# Side-chain substitutions in a minibinder against a bacterial YbjN domain-containing protein

The target is a bacterial YbjN domain-containing protein.

Target sequence: MAWLAESSSSAPHNPVDALEQLVSANEWPFERIGEDEIAFGVGGSHVQYQLWFGWHEGAGALEFRCAFDLGVPDRRYAEICEVMARVNEQLWIGHFEATPTESQITFRHTMLLGSGSPAAHPKLETLVEVALAACERCYPAFMLLLWGGKKPEDAVAAAMLETVGEA

Starting minibinder sequence: SNRERYRGIFKILEVDEEYAILEDEDGNEYDVNVKKSPSFALFVKLMGKDELVGKIYDVTYEYDEEDGALIIVKIHRQVPVEN

Modelled complex:
């Protein structure tokens, strides 16, 4: 019986605990909302990001969101959707979404962690880094559409040239 | 982050990667610290000054009391220039 007992290891089962350690180590301003949610800000190269994690304990799922504010007017929503479709095609994880009632464009990804081994601190840090890199790479496409008046395919194409030729 | 935000319509008179000069509807001129406006700085880099000078934008901005300049927070739209 005892030798078959589940591991009595003190490894954390709530990934928000590990996330709090991560954001504290990076000195990012944050707010923990109960046991299962954490929100924090990260300064990007060009814009501030609002990050959020939510732990769905019953499902063993960790939901992640990263948002930035470019102002999405209702009349431009179809064009935003086209840019999102083109950008999302390039992503291997996560996706961008927006709603007509919000000013923000949101990157979202959900991890199914299960009951086995909760995500280790390095995996959660990697997720944040991958998400921020995706946001940094794709932000110019949304900016060129919304601020620069570019057509969707031109906005995406110009954003890709910038990332390749960035000095 | 506790700075009060304002909204205004400005014509770009001059712009580069460090500073800009804007003109409001009454003809008053304002300096912009482009380096302290990181989204606007990216916009300037991507569009180029030749495409921006003479254009009119509806923007959200803050005052930078330290520099006596504006910080551009967000562009809402380009305002048509009368031809």
């Amino acid at each position: 019986m005892a030798w078959l007992a589940e591991s009595s290891s003190s490894a954390p089962h709530n990934p928000v605990d590990a996330l709090e350690q991560l954001v504290s180590a990076n000195e990012w301003p944050f707010e923990r909302i109960g046991e299962d949610e954490i929100a924090f800000g990260v300064g990007g190269s060009h814009v501030q990001y609002q990050l959020w994690f939510g732990w769905h304990e019953g499902a063993g799922a960790l939901e992640f969101r990263c948002a930035f504010d470019l102002g999405v007017p209702d009349r431009r929503y179809a064009e935003i959707c086209e840019v999102m479709a083109r950008v999302n095609e390039q992503l291997w994880i996560g996706h961008f979404e927006a709603t007509p009632t919000e000013s923000q464009i949101t990157f979202r990804h959900t991890m199914l962690l299960g009951s086995g081994s909760p995500a280790a601190h390095p995996k959660l840090e990697t997720l944040v880094e991958v998400a921020l890199a995706a946001c940094e790479r794709c932000y110019p496409a949304f900016m060129l559409l919304l601020w620069g008046g570019k057509k969707p395919e031109d906005a995406v194409a110009a954003a890709m040239l910038e990332t390749v030729g960035e000095a | 982050s506790n700075r009060e935000r304002y909204r205004g319509i400005f014509k770009i008179l001059e712009v580069d990667e460090e500073y800009a000069i804007l003109e409001d509807e009454d003809g008053n001129e304002y300096d912009v610290n482009v380096k302290k406006s990181p989204s606007f700085a990216l916009f300037v880099k991507l569009m180029g000054k030749d495409e921006l000078v003479g254009k009119i934008y509806d923007v959200t901005y803050e005052y930078d009391e330290e520099d006596g300049a504006l910080i551009i927070v967000k562009i809402h739209r380009q305002v048509p220039v009368e031809n």

All structures and binding effects described here are computed by a model, and none is measured.

## 1. S39P and R77S

The first candidate carries S39P in binder helix 1 and R77S in strand 5, and is more likely to bind than the starting design, by the model. S39 hydrogen-bonds to target H46 and Y139 and rests against target W147. Proline, which has neither a hydroxyl nor a backbone NH, keeps only the W147 contact. Position 77 has no consistent target contact in either form. The contacts do not explain the gain, but both substitutions are kept, and this candidate becomes the parent.

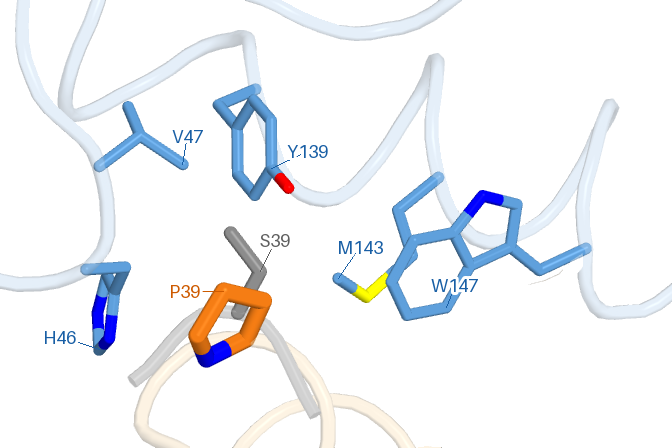
S39P beside target H46, Y139, M143 and W147, with the old side chain gray, the new one orange and target residues blue. Dashes in these pictures mark polar contacts in a single prediction; some don't hold up in repeat predictions, and the text doesn't count them.

## 2. I75V and Q78V

With I75V and Q78V, both in binder strand 5, predicted affinity increases. The smaller V75 preserves isoleucine's packing and backbone hydrogen bond with target W147. V78 grazes target W147 and G148, where glutamine made no lasting contact. A nonpolar side chain may suit the edge of the tryptophan, although the two effects cannot be separated. Both valines pass into the new parent.

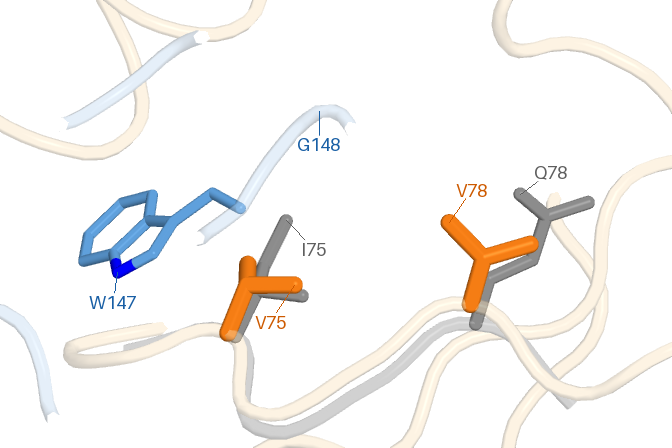
I75V and Q78V with target W147 and G148.

## 3. Y57L and V75I

Combining Y57L in binder strand 4 with the reversion V75I is predicted to be strongly deleterious. Leucine loses the tyrosine's marginal contact with target W147, and I75 lies against W147 without the backbone hydrogen bond. Binder V78 gains packing on W147, but P39 and K74 lose theirs, and F43 leaves target G148. Since I75 made that hydrogen bond in earlier designs, suspicion falls on Y57L, though it is not tested alone. The parent is retained.

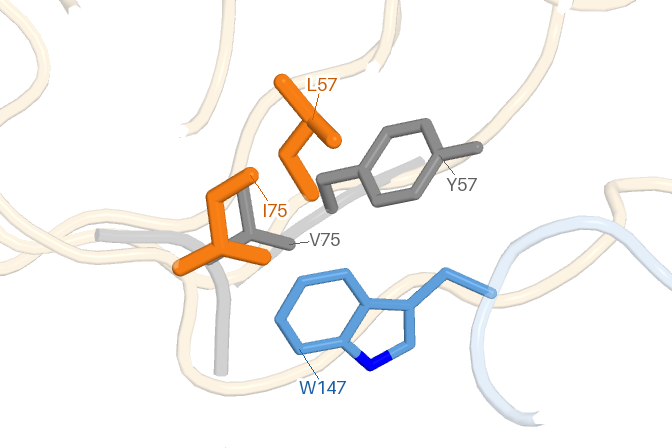
V75I and Y57L near target W147, with the old binder laid onto the new pose.

## 4. V79R

The single substitution V79R, in binder strand 5, is far superior to the parent by the score. Valine has no stable contact here, whereas arginine lies against target G71 and hydrogen-bonds to the backbone of L70 and G71. Its length and its hydrogen-bond donors plausibly suit the carbonyls of this target loop. Binder V78 and P80 also settle onto target W147, and M47 onto target K150, while binder K74 gives up its contact with W147 and its salt bridge to target D69. This candidate becomes the parent.

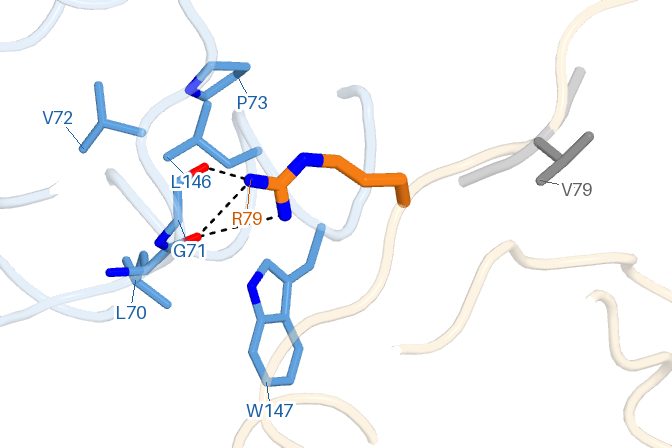
V79R with target L70, G71, V72, P73, L146 and W147, the old binder laid onto the new pose.

## 5. F40Y and L46V

Predicted affinity decreases sharply when F40Y and L46V are made together in binder helix 1. Position 40 only brushes target W147 with either ring. L46 spans target P140, M143, L144 and E162, but the shorter valine reaches only L144, and binder R79 loses its bond to target L70. The reduced packing at 46 is the likelier cause, though it is not isolated. Neither substitution is kept.

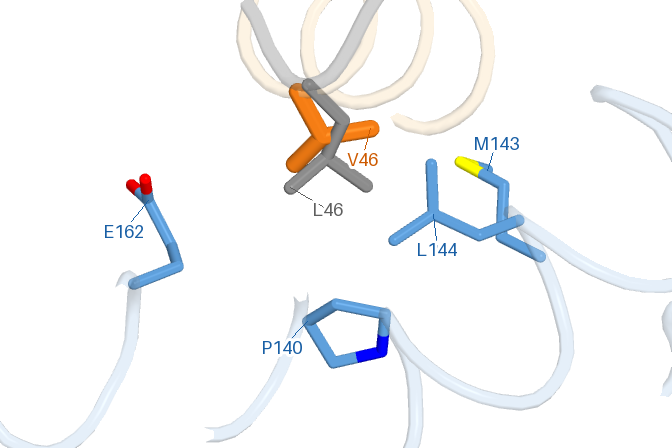
L46V with target P140, M143, L144 and E162.

## 6. L42I

L42I, in binder helix 1, makes the candidate much less likely to bind, by the model. Leucine fits against target H46, Y139, P140 and M143; its isomer keeps only H46 and M143. Binder P38 also parts from H46, and R79 loses its bonds to the target loop. As size and hydrophobicity hardly change, shape is the probable reason: branching at the β-carbon redistributes the bulk and is less favorable in a helix. The parent keeps L42.

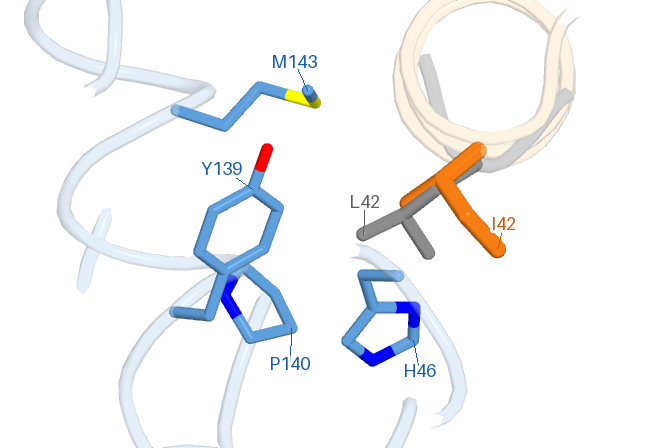
L42I with target H46, Y139, P140 and M143.

## 7. L42V and R79V

The pairing of L42V in helix 1 with R79V in strand 5 is far inferior by the score. The model cannot place this binder reliably, so no new contacts can be read. Valine is shorter than the leucine that sits on target H46, Y139, P140 and M143, and it lacks the arginine's donors for the L70–G71 backbone. Two anchors are probably weakened at once, and the parent stands.

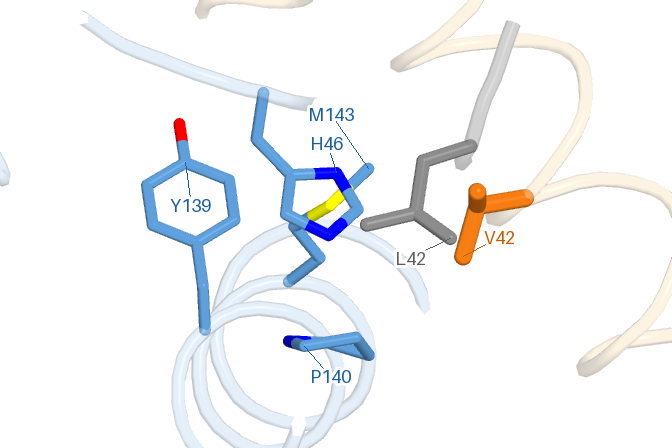
L42V with target H46, Y139, P140 and M143.

## 8. F43Y and V78E

F43Y in helix 1 and V78E in strand 5 are together predicted to be highly deleterious. Tyrosine keeps the phenylalanine's packing on target M143, W147 and G148, and adds a hydrogen bond to the W147 backbone. Glutamate trades the valine's contact with W147 for a salt bridge to target R75.

The binder shifts: its K74 pairs again with target D69, but P80 leaves W147, and R79 loses its loop hydrogen bonds and approaches the like charge of target R75. The new polar contacts apparently fail to offset these losses, which may stem from either substitution. Both are discarded.

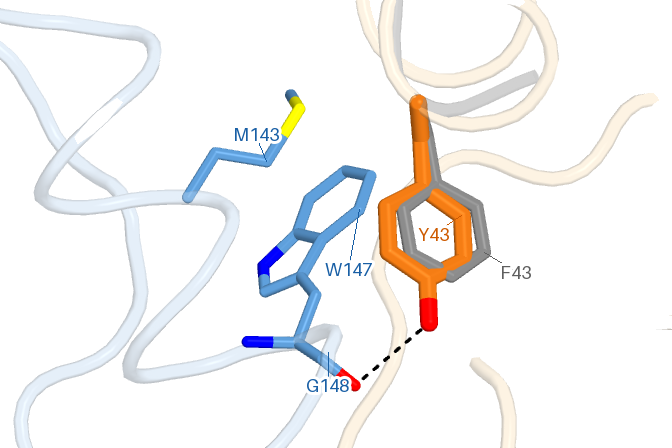
F43Y with target M143, W147 and G148.

## 9. F43I

With F43I alone in binder helix 1, predicted affinity decreases steeply. No dependable binding geometry emerges. The parent's phenylalanine covers target M143, W147 and G148, and a flat ring can lie close over a glycine in a way that the smaller, branched isoleucine presumably cannot. Hydrophobicity alone seems insufficient, and F43 stays.

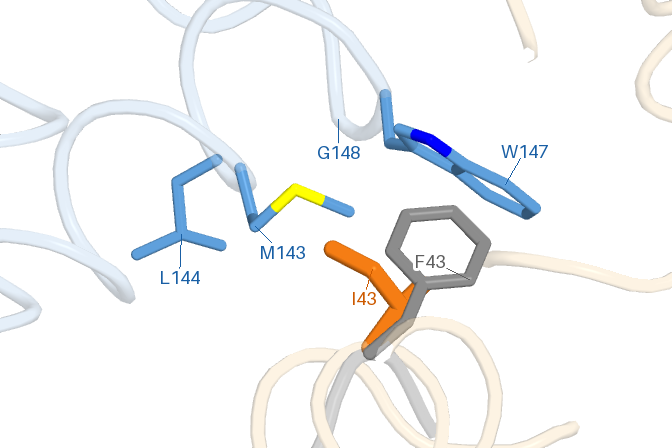
F43I with target M143, L144, W147 and G148.

## 10. M47Y and P80G

A candidate bearing M47Y in helix 1 and P80G in strand 5 is far less likely to bind, by the model. Its placement on the target is uncertain. In the parent, the flexible M47 lies along target G148 and K150, and P80 rests on W147. A rigid tyrosine may fit the first site poorly, while glycine removes the proline ring and loosens the backbone. Either could be responsible, and neither is adopted.

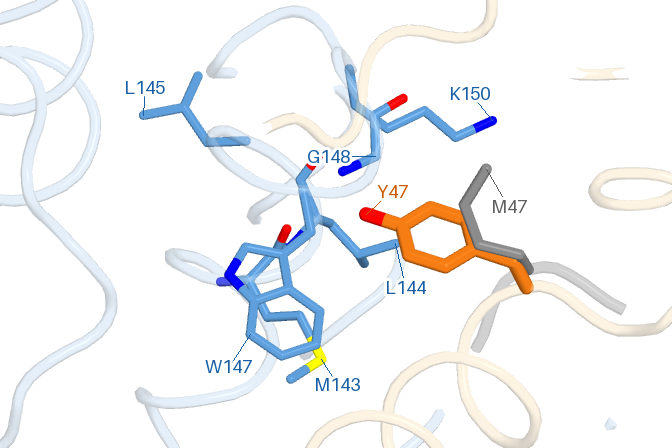
M47Y with target M143, L144, W147, G148 and K150, the variant laid onto the parent's pose.

## 11. V78R and R79F

The adjacent strand 5 substitutions V78R and R79F give a markedly inferior candidate by the score. The model settles on no trustworthy complex. A long, charged side chain replaces the valine on target W147, and phenylalanine cannot donate side-chain hydrogen bonds to target L70 and G71. An arginine one position earlier does not appear to stand in for R79. The parent is unchanged.

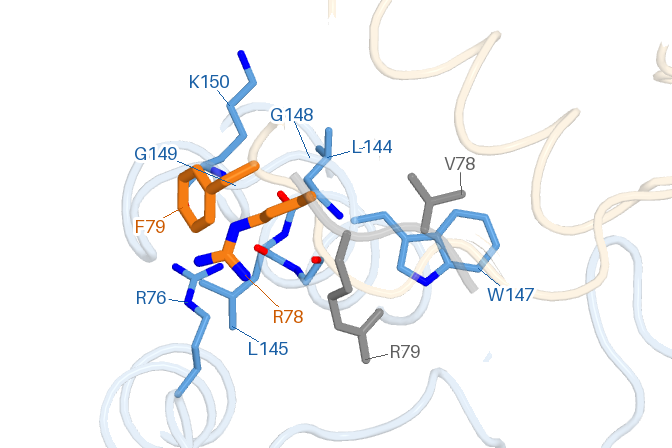
V78R and R79F near target R76, L146, W147, G148 and K150, the variant laid onto the parent's pose.

## 12. F43Q and M47S

Introducing F43Q and M47S into binder helix 1 is predicted to be severely deleterious. The position of the binder is left unresolved. These residues lie one turn apart and, in the parent, jointly cover target M143, W147, G148 and K150. Smaller, polar replacements would be expected to leave that surface poorly covered, though their separate contributions are unknown. Both are rejected.

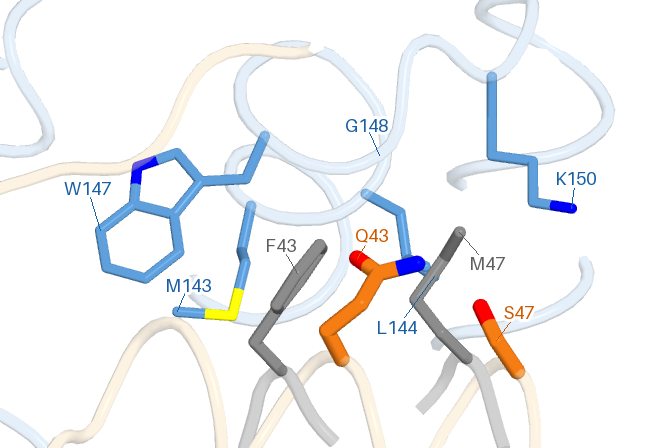
F43Q and M47S with target M143, L144, W147, G148 and K150, the variant laid onto the parent's pose.

## 13. V78L and P80Y

V78L and P80Y, both in strand 5, produce a large decrease in predicted affinity. Valine and proline each touch target W147, but neither larger replacement holds any target contact. The binder moves, bringing its K74 to target D69, L70 and W147, while M47 leaves target K150 and R79 loses its loop hydrogen bonds. Compact residues on either side of R79 may help to position it. The parent remains in place.

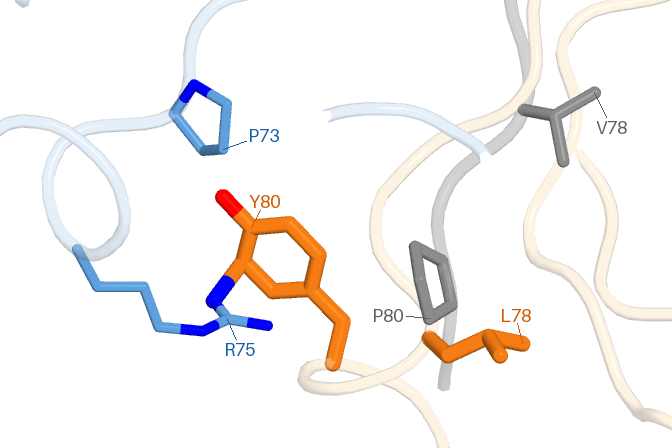
V78L and P80Y near target P73 and R75, with the old binder laid onto the new pose.

## 14. L42V

On its own, L42V in helix 1 is much inferior to the parent by the score. Valine still meets target H46, Y139 and M143 but loses P140, and binder R79 no longer bonds to target L70 and G71. Isoleucine shares these losses, which suggests that leucine's shape helps seat the whole binder. The substitution is not carried forward.

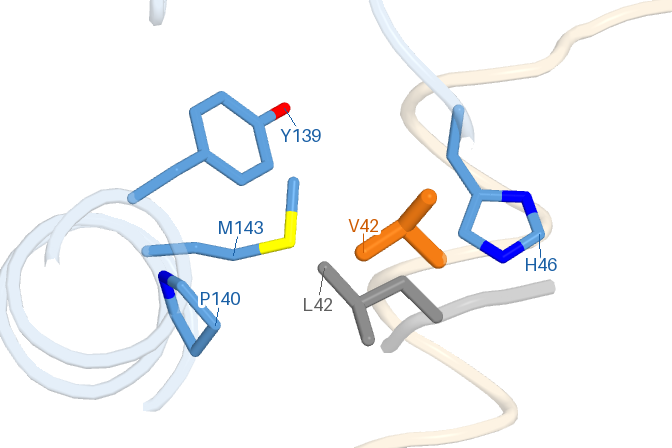
L42V with target H46, Y139, P140 and M143.

## 15. K45N and L46N

With K45N and L46N in helix 1, the binder is far less likely to bind, by the model. No credible arrangement of the complex is found. Neutral asparagine cannot reproduce the salt bridge from K45 to target E162, and it is a polar substitute for the leucine on target P140, M143 and L144. Either loss could contribute, and the parent keeps both residues.

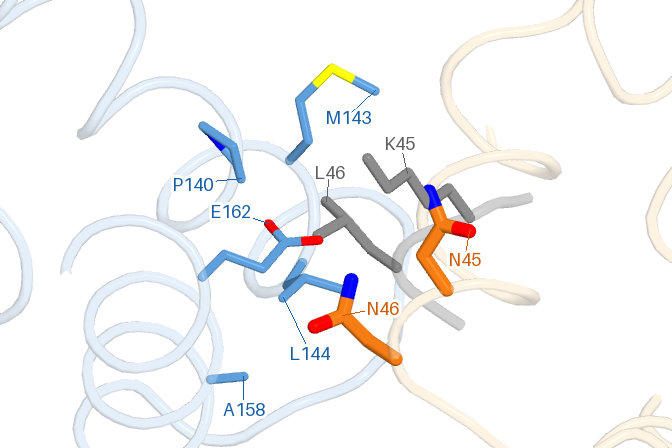
K45N and L46N with target P140, M143, L144, A158 and E162.

## 16. Y57V and P80K

Predicted affinity decreases greatly with Y57V in strand 4 and P80K in strand 5. The modelled complex is too uncertain to interpret. Lysine puts a flexible, charged chain where proline meets target W147. Y57 only skims W147, so any cost of shrinking it might arise within the binder's own fold. Neither substitution is retained.

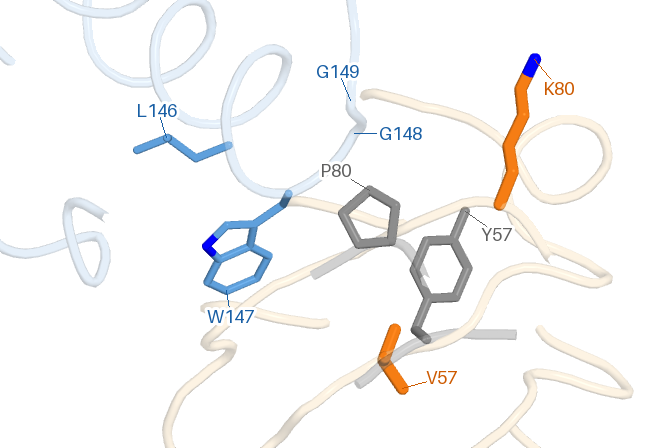
Y57V and P80K near target L146, W147, G148 and G149, the variant laid onto the parent's pose.

## 17. Y57D and S77G

Y57D in strand 4, combined with S77G in strand 5, is predicted to be strongly deleterious. Aspartate loses the tyrosine's slight contact with target W147. S77 lies against W147 in the parent, whereas glycine scarcely reaches it. Binder V78 also leaves W147, and R79 loses its bonds to target L70 and G71. Greater flexibility in strand 5 or loss of support from Y57 could account for this, and the parent is kept.

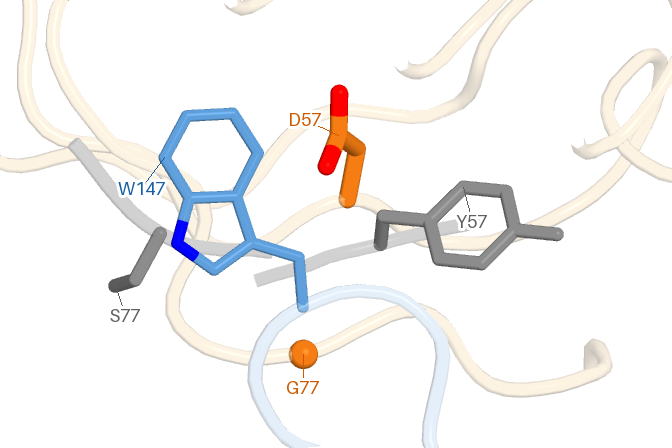
S77G and Y57D near target W147, with the old binder laid onto the new pose.

## The resulting design and what the target favors

The best design overall is candidate 4, which carries S39P, I75V, R77S, Q78V and V79R. Its interface is modelled with confidence, and it is predicted to be far more likely to bind than the starting design.

Final sequence: SNRERYRGIFKILEVDEEYAILEDEDGNEYDVNVKKSPPFALFVKLMGKDELVGKIYDVTYEYDEEDGALIIVKVHSVRPVEN

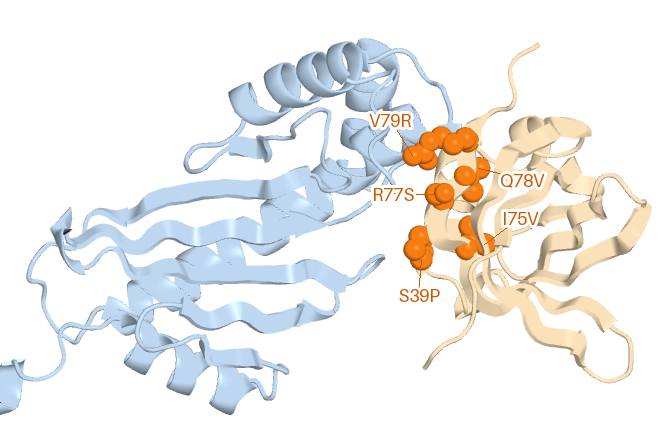
The final complex, with the target pale blue, the binder pale orange and the side chains that differ from the start as orange spheres.

The predictions favor a binder that covers the nonpolar face of the target helix from Y139 to G148. Binder helix 1 does so with leucine at 42, phenylalanine at 43, leucine at 46 and methionine at 47. Single substitutions support L42 and F43 directly; the case for L46 and M47 rests on paired changes. Around this core, binder P38 and P39 meet target H46, and binder K45 and E51 form salt bridges with target E162 and K150, respectively.

Target W147 is the hub, met by the ring of binder F43 and by compact residues at 39, 75, 77, 78 and 80. Beside it, the model favors arginine at binder position 79, donating hydrogen bonds to the backbone of target L70 and G71. This is the one gain traced to a single substitution.

The predictions argue against β-branched residues at binder position 42 and isoleucine at 43. Less directly, they disfavor small or polar replacements on the contact face of helix 1, bulky or charged residues at 78 and 80, glycine at 77 or 80, and replacement of Y57. An added hydrogen bond or salt bridge is not expected to help if it comes at the cost of the W147 packing and the R79 anchor.